The target is the addiction module toxin RelE from Sphingomonas: MRPVTWAPRAKADLARIDVFYAERDPDFADEIGRAAIAASRFLGEFPAAGPIVDRDARKWRIAETDFLLLYRITFTGVEILRVRHGREDWQRAEP

The starting binder is a nanobody, numbered sequentially along its chain: QVQLVESGGGLVQPGRSLRLSCAASGYISSIFGMAWYRQAPGKQRELVASITSTGSTSYADSVKGRFTISRDNGKNTVYLQMNSLKPEDTAVYYCNVRFFDYWGQGTQVTVSS

This is the structural model for those sequences.
């Protein structure tokens, strides 16, 4: 098993998402957060699963949500770089 | 690994206060928010209060105005201040790192005359 770490910006991204939904739909906030954690663990098992989007940065859609993990493969494992809404990715995501 | 240790429960009379503590360890507890749940006999576990990694809070309607969740930035410790306790607050209280399915043994709170 490879370690998964979270960059400061990724932590802040997830906290903002949590705050937004916790005030509006707490069950959905929990669902998004659990799915993000599950996706990150999957990437720890399969680091190359997501396509490269910039140099060594990769993306991975968080299942059943509109959110993406941006991440990279490190020497020891995986680093989660950002958590972004997929609408922004769709506007910019040209392979 | 995340390790969670709840404490501060006890037997108190209605109208009194208790302060629960949850000491968290491990890398994950520094990233994510924390929550308190409770489970009364014969009932489903319910979310009581949560606090995000940035300090925003949320409360169940049944405890709003009486309970306060807070976090000690320097110790990875989360507190639940429970004021104006009622018999219906009687339950086992569990803390949890947001988004993880870890349930320790909890701490018993009993509010009885």
């Amino acid at each position: 098993m490879r370690p998964v770490t979270w960059a400061p910006r990724a932590k802040a991204d997830l906290a903002r998402i949590d705050v937004f939904y916790a005030e509006r739909d707490p069950d959905f906030a929990d669902e998004i957060g659990r799915a993000a954690i599950a996706a990150s663990r999957f990437l720890g098992e399969f680091p190359a699963a997501g396509p490269i989007v910039d140099r060594d940065a990769r993306k991975w859609r968080i299942a059943e949500t509109d959110f993406l993990l941006l991440y990279r493969i490190t020497f020891t494992g995986v680093e989660i770089l950002r958590v972004r809404h997929g609408r922004e990715d769709w506007q910019r995501a040209e392979p | 690994q995340v390790q969670l240790v709840e404490s501060g429960g006890g037997l108190v009379q209605p109208g009194r206060s208790l302060r629960l503590s949850c000491a968290a360890s491990g890398y994950i507890s520094s990233i994510f928010g924390m929550a308190w749940y409770r489970q009364a006999p014969g009932k489903q576990r319910e979310l009581v209060a949560s606090i995000t990694s940035t300090g925003s809070t949320s409360y169940a309607d049944s405890v709003k105005g009486r309970f306060t969740i807070s976090r000690d930035n320097g110790k990875n410790t989360v507190y639940l201040q429970m004021n104006s306790l009622k018999p219906e607050d009687t339950a086992v209280y569990y803390c949890n790192v947001r988004f993880f399915d870890y349930w320790g043994q909890g701490t018993q709170v009993t509010v009885s005359s």

The site is a largely helical face of RelE, with Trp6 contributed by a strand. From CDR1, the binder's Ile31 rests against the target's Lys11, and Phe32 against Trp6, Leu14 and Ile37. In CDR3, Arg98 forms salt bridges with the target's Asp18 and Asp30, while Phe99 and Phe100 lie against the helical surface. All structures and changes in binding described here are predictions, not measurements. Each mutant is made from, and compared with, the current lead, which at first is the starting nanobody.

## Mutant 1: position 99

What does Phe99→Pro do to a CDR3 residue that lies against the target's Leu14, Asp18, Asp30, Gly33 and Arg34? Predicted affinity falls, and no reliable binding pose emerges. Proline probably covers too little of this broad surface, and it may also distort the loop's backbone.

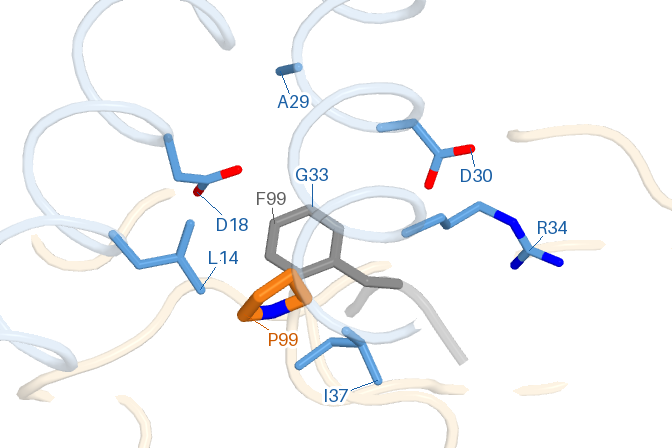
Phe99→Pro near the target's Leu14, Asp18, Asp30 and Arg34, with the old side chain gray, the new one orange and target residues blue. These views use one predicted model apiece and draw its polar contacts as dashes; the text follows the consensus of the predictions, so the two can differ.

## Mutant 2: positions 56 and 100

Ser56 in CDR2 grazes the target's Val19, and Phe100 rests on Ile37 and Arg41. How does Ser56→Ala/Phe100→Asp fare? The pair is expected to hurt, and the binder's placement becomes uncertain. Putting a carboxylate against the nonpolar Ile37 is a plausible cost, but the two effects cannot be separated.

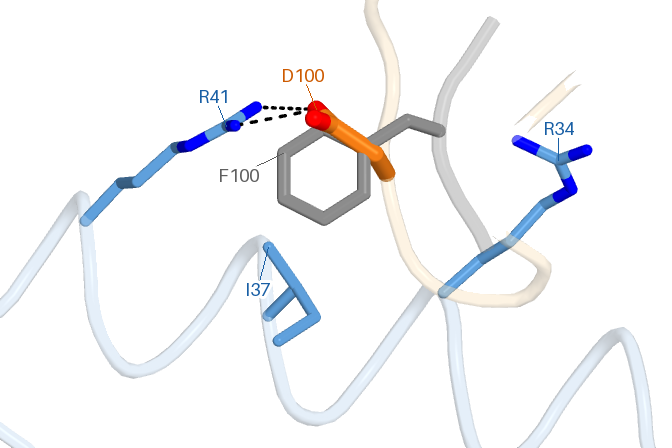
Phe100→Asp with the target's Arg34, Ile37 and Arg41.

## Mutant 3: position 27

Tyr27 in CDR1 has no steady contact with the target, so does Tyr27→Phe matter? This mutant ranks worse and lacks a dependable pose. Contacts do not explain the result, though the missing hydroxyl might help shape the loop.

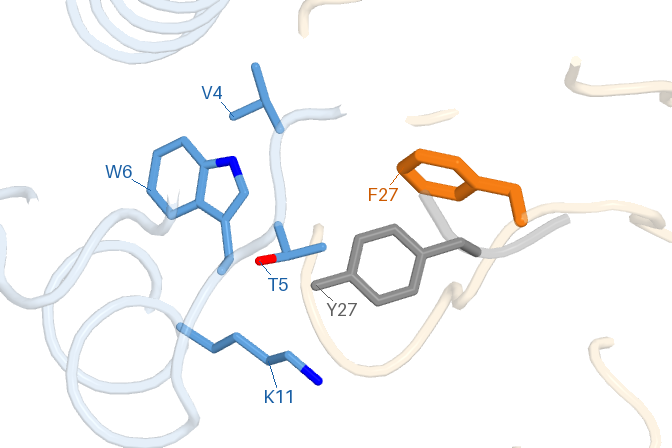
Tyr27→Phe, laid onto the earlier pose, near the target's Val4, Thr5, Trp6 and Lys11.

## Mutant 4: position 101

Asp101 in CDR3 only brushes the target's Arg34. What follows from Asp101→Trp? The replacement is expected to reduce affinity, and the complex cannot be modelled with confidence. Even without close contact, a negative charge may be useful near that arginine, and the bulky indole has none.

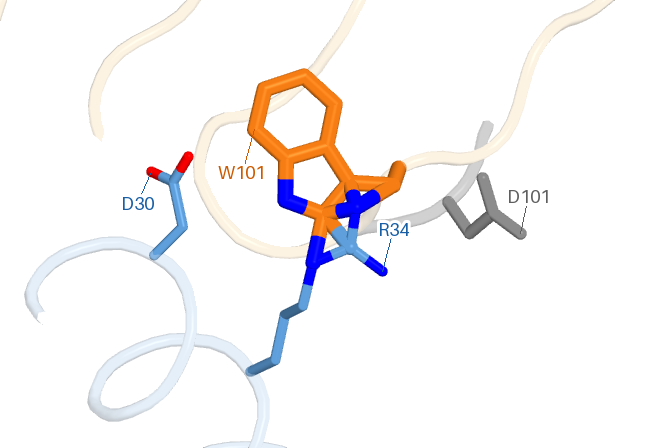
Asp101→Trp beside the target's Asp30 and Arg34.

## Mutant 5: position 101

How does Asp101→Thr, a small polar replacement, do at the same spot on the fringe of the target's Arg34? Predicted affinity falls here too, again without a trustworthy pose. Threonine and tryptophan differ greatly in size, so their shared loss of charge is the likelier cause.

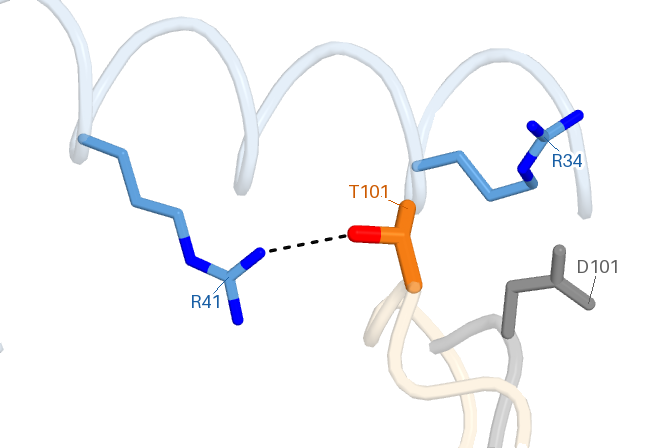
Asp101→Thr with the target's Arg34 and Arg41.

## Mutant 6: position 99

Phe99→Tyr adds a hydroxyl to the ring lying among the target's Leu14, Asp18, Asp30, Gly33 and Arg34. What is the effect? It is expected to hurt, and leaves the binding geometry unresolved. The hydroxyl may have no room, or no hydrogen-bond partner, at the tip of the ring.

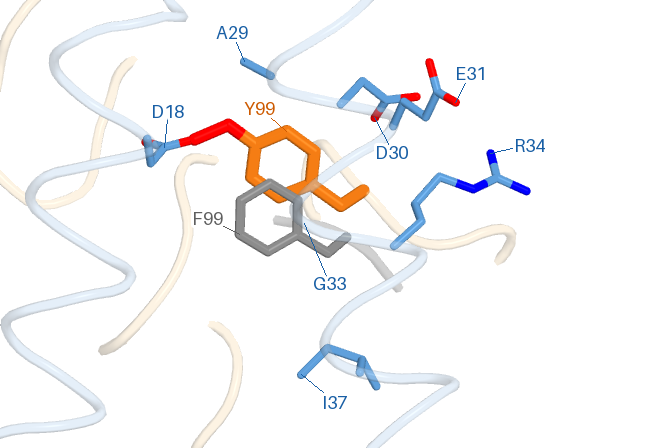
Phe99→Tyr near the target's Asp18, Ala29, Asp30, Gly33 and Arg34.

## Mutant 7: position 58

Ser58 in CDR2 makes glancing contact with the target's Ala22. What happens with Ser58→Gln? The mutant ranks worse, with no convincing placement on the target. So light a contact explains little, but a longer side chain may fit poorly here.

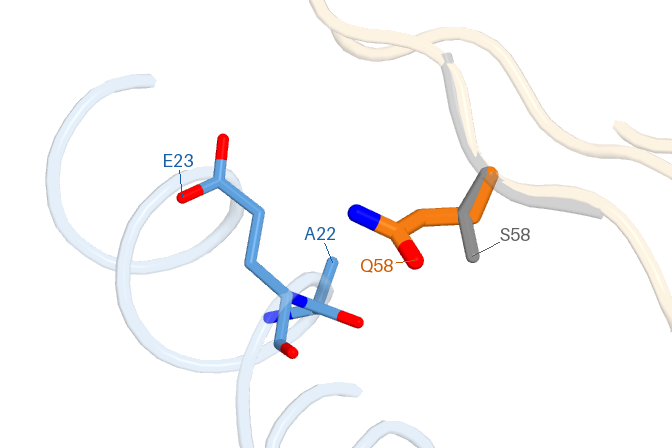
Ser58→Gln, laid onto the earlier pose, beside the target's Ala22 and Glu23.

## Mutant 8: position 99

Phe99→Trp puts a larger aromatic against the target's Leu14, Asp18, Asp30, Gly33 and Arg34. How does it compare? Predicted affinity is essentially unchanged, and the starting nanobody remains the current lead. Trp99 keeps those contacts and adds a backbone hydrogen bond with Arg34. The surface apparently accepts a broad, flat ring, which suggests that tyrosine's difficulty lies in its hydroxyl more than its size.

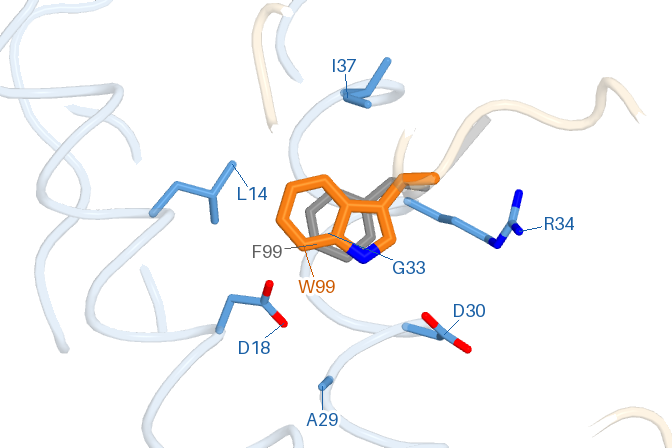
Phe99→Trp among the target's Leu14, Asp18, Asp30, Gly33, Arg34 and Ile37.

## Mutant 9: position 100

What does Phe100→Trp do next door, where the ring touches the target's Ile37 and Arg41? It ranks about the same and is not kept. The pose shifts, with Trp100 lying against Trp6 and Ile37. The binder's Phe32 loses those same partners, and Phe99 loses Leu14. Meanwhile Ile28 reaches the target's Lys11, and Ile31 and Phe32 reach Ala15, so gains and losses seem to cancel.

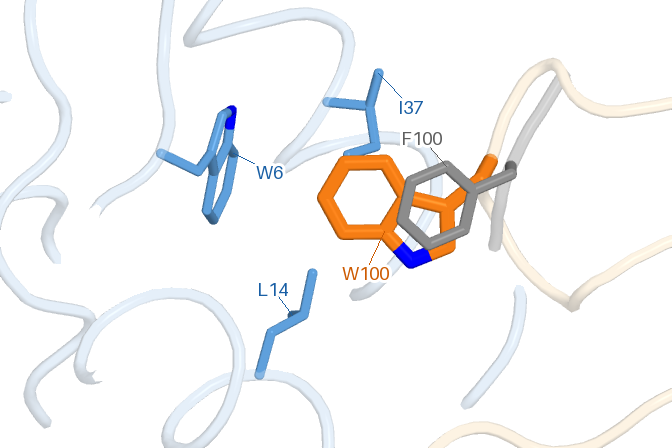
Phe100→Trp with the target's Trp6, Leu14 and Ile37, the old binder laid onto the new pose.

## Mutant 10: position 56

Ser56 just skims the target's Val19. What comes of Ser56→Leu? Predicted affinity rises, and this mutant becomes the current lead. Leu56 settles against the target's Ala15, Arg16 and Val19, while the binder's Ser58 gains contact with Glu23. The longer, nonpolar side chain probably buries helix surface that serine cannot reach.

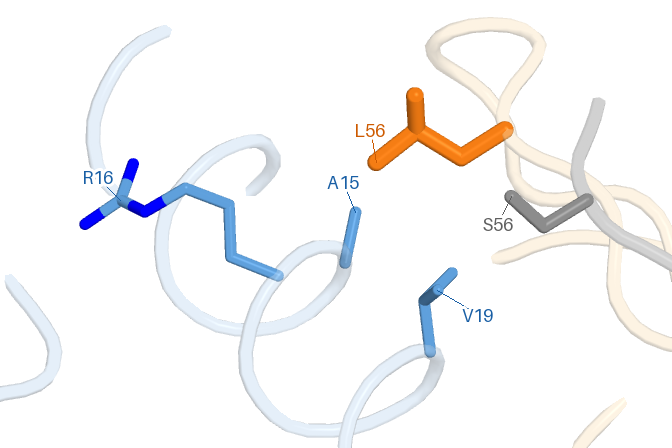
Ser56→Leu beside the target's Ala15, Arg16 and Val19.

## Mutant 11: positions 32 and 99

Phe32 sits on the target's Trp6, Leu14 and Ile37, and Phe99 now spans Leu14, Asp18, Asp30, Gly33, Arg34 and Ile37. What is the result of Phe32→His/Phe99→Leu? Predicted affinity falls sharply, and no credible pose is found. Histidine is more polar than phenylalanine and leucine lacks its flat face, so either or both could weaken the hydrophobic center of the interface.

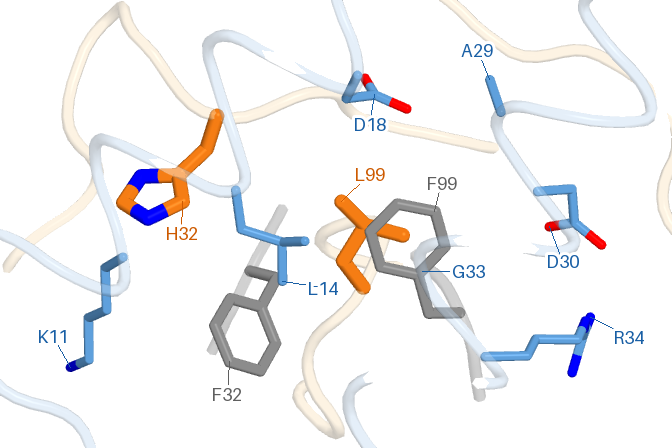
Phe32→His/Phe99→Leu near the target's Lys11, Leu14, Asp18, Asp30 and Arg34.

## Mutant 12: position 100

How does Phe100→Leu affect a position whose ring leans on the target's Ile37 and Arg41? It is expected to make little difference, so the current lead keeps Phe100. Leu100 gives up that packing but makes a backbone hydrogen bond with Arg34. Elsewhere, the binder's Ser30 hydrogen-bonds to the target's Lys11, Ile31 rests against Lys11, and Thr54 meets Ala15. These small gains may offset the loss of the ring.

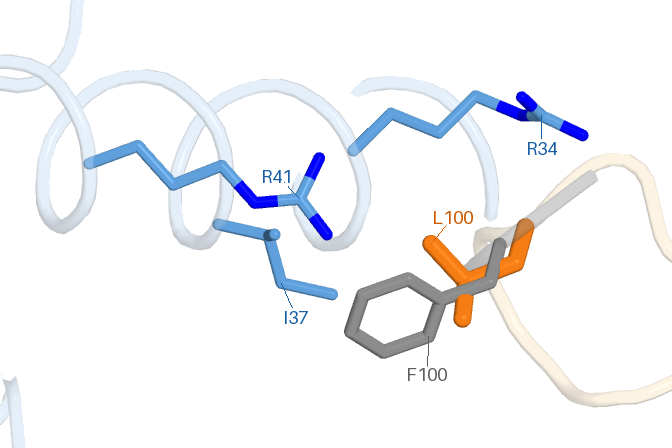
Phe100→Leu with the target's Arg34, Ile37 and Arg41.

## Mutant 13: position 58

Ser58 now lies against the target's Glu23. What does Ser58→Arg bring? The mutant ranks far worse. Arg58 reaches the target's Pro26 and forms a salt bridge with Asp30, but the pose shifts. The binder's Phe32 trades Ile37 for Ala15, and Thr52 and Leu56 both lose Ala15. The new salt bridge seems not to repay that disruption, and as with glutamine, length may be the problem.

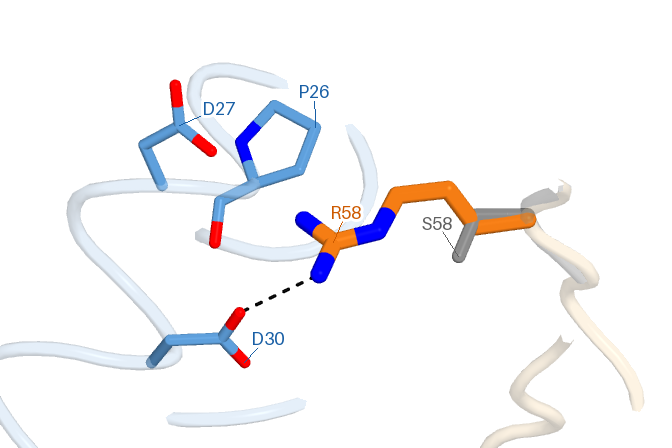
Ser58→Arg with the target's Pro26, Asp27 and Asp30, the old binder laid onto the new pose.

## Mutant 14: positions 57 and 59

Thr57 lightly touches the target's Val19 and Glu23, and Tyr59 makes a backbone hydrogen bond with Glu23. How does Thr57→Lys/Tyr59→Pro turn out? The combination is expected to reduce affinity. Neither new residue holds a steady contact. The binder's Leu56 loses Ala15 and Ser58 loses Glu23, although Ile31 gains Lys11. Proline has no backbone NH to donate and may loosen this stretch, but lysine could contribute too.

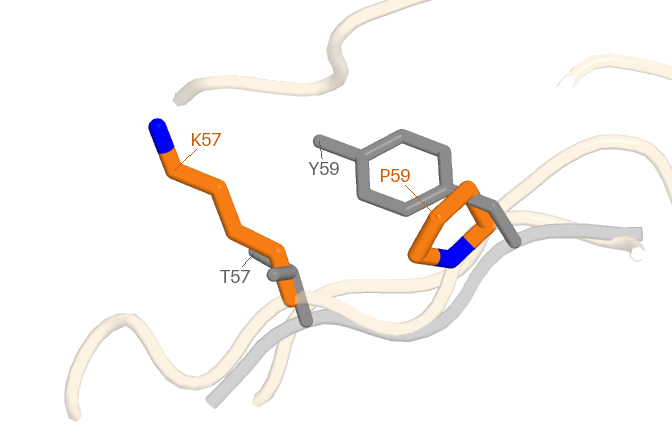
Close-up of Thr57→Lys/Tyr59→Pro, the old binder laid onto the new pose, with no target residue near enough to draw.

## Mutant 15: position 32

What happens when Phe32→Leu replaces the ring that meets the target's Trp6, Leu14 and Ile37? It is expected to hurt badly, and the pose becomes unreliable. Leucine is still hydrophobic, so this patch appears to need the size and shape of an aromatic ring as well.

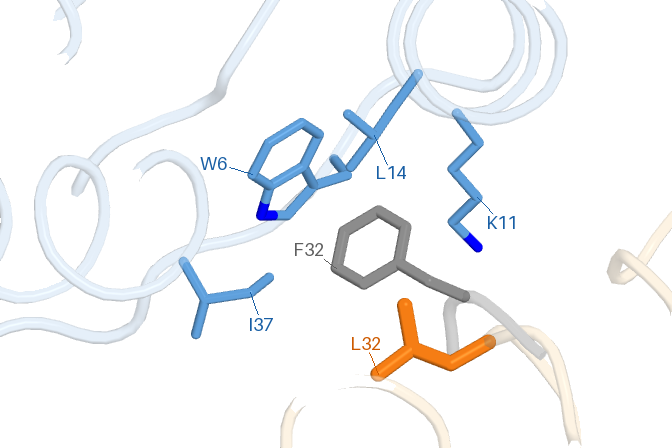
Phe32→Leu, laid onto the earlier pose, near the target's Trp6, Lys11, Leu14 and Ile37.

## Mutant 16: position 54

Thr54 in CDR2 rests on the target's Ala12. What is the effect of Thr54→Asp? It is expected to enhance affinity, and joins Leu56 in the current lead. Asp54 only grazes the target's Ala15, and Leu56 loses its contact with that alanine, so packing does not explain the gain. Longer-range attraction to the target's Lys11 and Arg16 is one possibility.

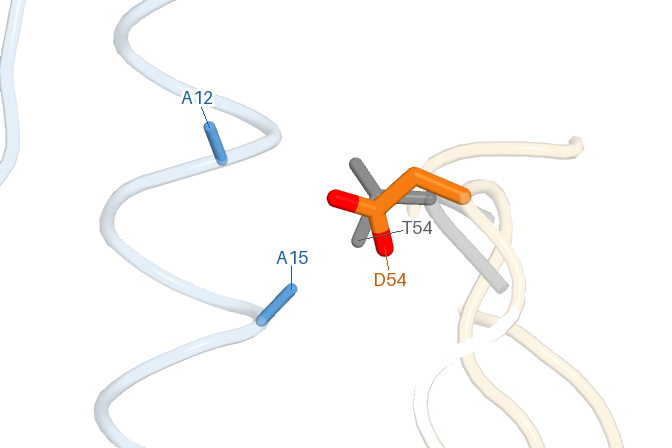
Thr54→Asp beside the target's Ala12 and Ala15.

## Mutant 17: positions 33 and 56

The binder's Gly33 has no steady contact, and Leu56 lies on the target's Val19. How does Gly33→Val/Leu56→Arg compare? Predicted affinity rises, and both replacements enter the current lead. Val33 fits against the target's Ala15 and Asp18, while Arg56 lies against Arg16 despite their like charges. The binder's Ser29 and Ile31 gain backbone hydrogen bonds with Lys11, and Arg98 packs against Asp30, although Phe99 loses Asp30 and Ile37. Valine plausibly fills a gap left by glycine, but neither replacement can be credited alone.

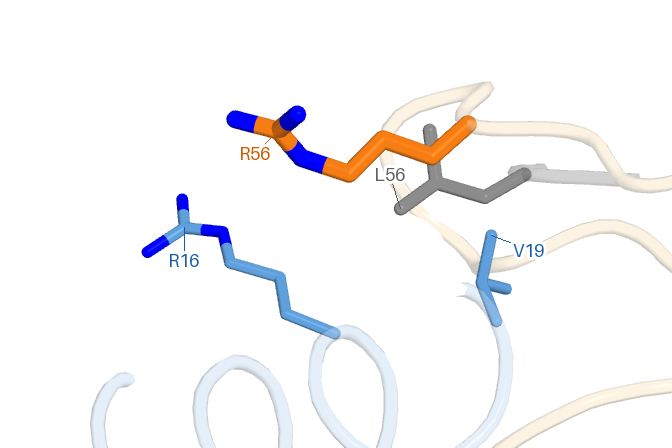
Leu56→Arg with the target's Arg16 and Val19.

## Mutant 18: position 101

In the current lead, Asp101 forms a salt bridge with the target's Arg34. What does Asp101→Phe do? Predicted affinity falls steeply. Phe101 lies against Arg34 but cannot pair with its charge. The binder's Ile31 also loses its hydrogen bond with Lys11, Phe32 loses Ile37, and the framework residue Leu47 loses Pro26. Together with the tryptophan and threonine mutants, this points to a need for negative charge here.

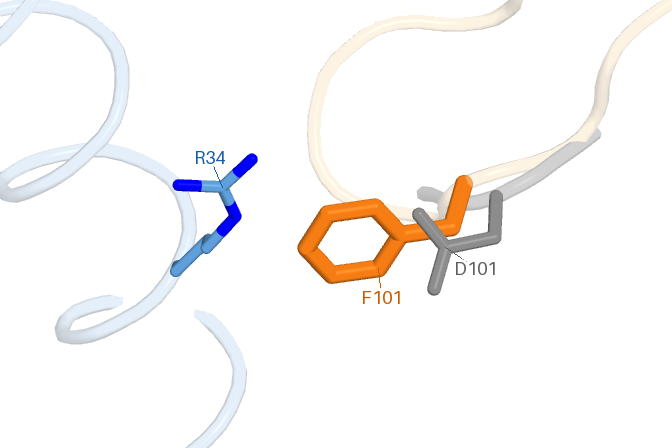
Asp101→Phe beside the target's Arg34.

## Mutant 19: positions 33 and 56

Val33 contacts the target's Ala15 and Asp18, and Arg56 contacts Arg16. What follows from Val33→Ala/Arg56→Ser? The mutant ranks far worse and is set aside. Ala33 makes no lasting contact, and Ser56 merely brushes Val19. The binder's Ile31 loses its hydrogen bond with Lys11, and Arg98 no longer packs against Asp30. Both side chains are probably too short to engage the helix, though their shares of the loss are unknown.

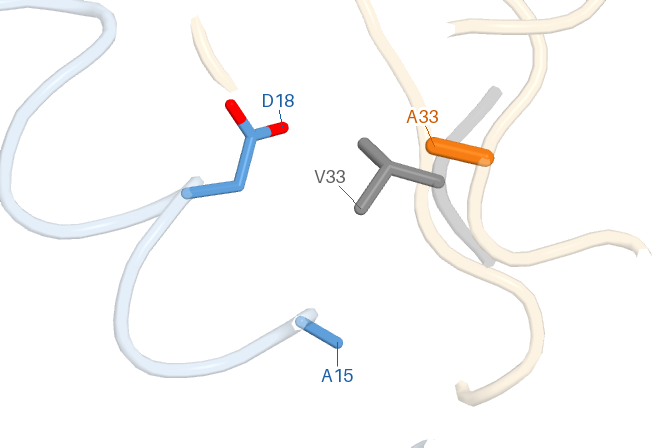
Val33→Ala with the target's Ala15 and Asp18.

## The final design

The best design overall is mutant 17, which carries Gly33→Val/Thr54→Asp/Ser56→Arg relative to the start. It ranks far better than the starting nanobody, and its interface is predicted with confidence.

Its sequence is: QVQLVESGGGLVQPGRSLRLSCAASGYISSIFVMAWYRQAPGKQRELVASITSDGRTSYADSVKGRFTISRDNGKNTVYLQMNSLKPEDTAVYYCNVRFFDYWGQGTQVTVSS

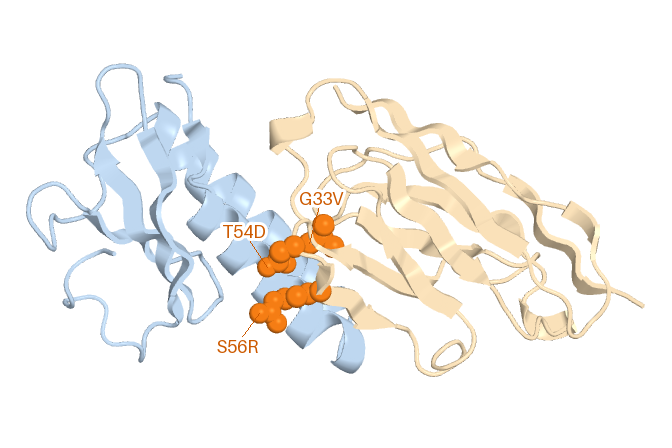
The whole final complex, with the target pale blue, the binder pale orange and side chains that differ from the start as orange spheres.

## What this target wants

The predictions favor an aromatic center: the binder's Phe32 on the target's Trp6, Lys11, Leu14 and Ile37, and Phe or Trp at 99 across Leu14, Asp18, Gly33 and Arg34. Position 100 is more forgiving, with Phe, Trp and Leu ranking alike. Complementary charges flank these rings, as the binder's Asp101 pairs with the target's Arg34 and Arg98 pairs with Asp18, although Arg98 itself is never varied.

Along the helix bearing the target's Ala15, Arg16 and Val19, the predictions favor side chains long enough to reach it: Leu at 56, or Arg there together with Val at 33. Asp is preferred to Thr at 54, for reasons the contacts leave open. Near the target's Glu23, the favored arrangement keeps a small Ser58 and the backbone hydrogen bond of Tyr59, with a salt bridge from the framework's Lys64. Backbone hydrogen bonds from Ser29 and Ile31 to the target's Lys11 complete the CDR1 side.

The predictions argue against leucine at 32, proline or tyrosine at 99, an uncharged residue at 101, a long side chain at 58, and shortening 33 and 56 together. They also favor keeping Tyr27, even though it has no steady contact with the target.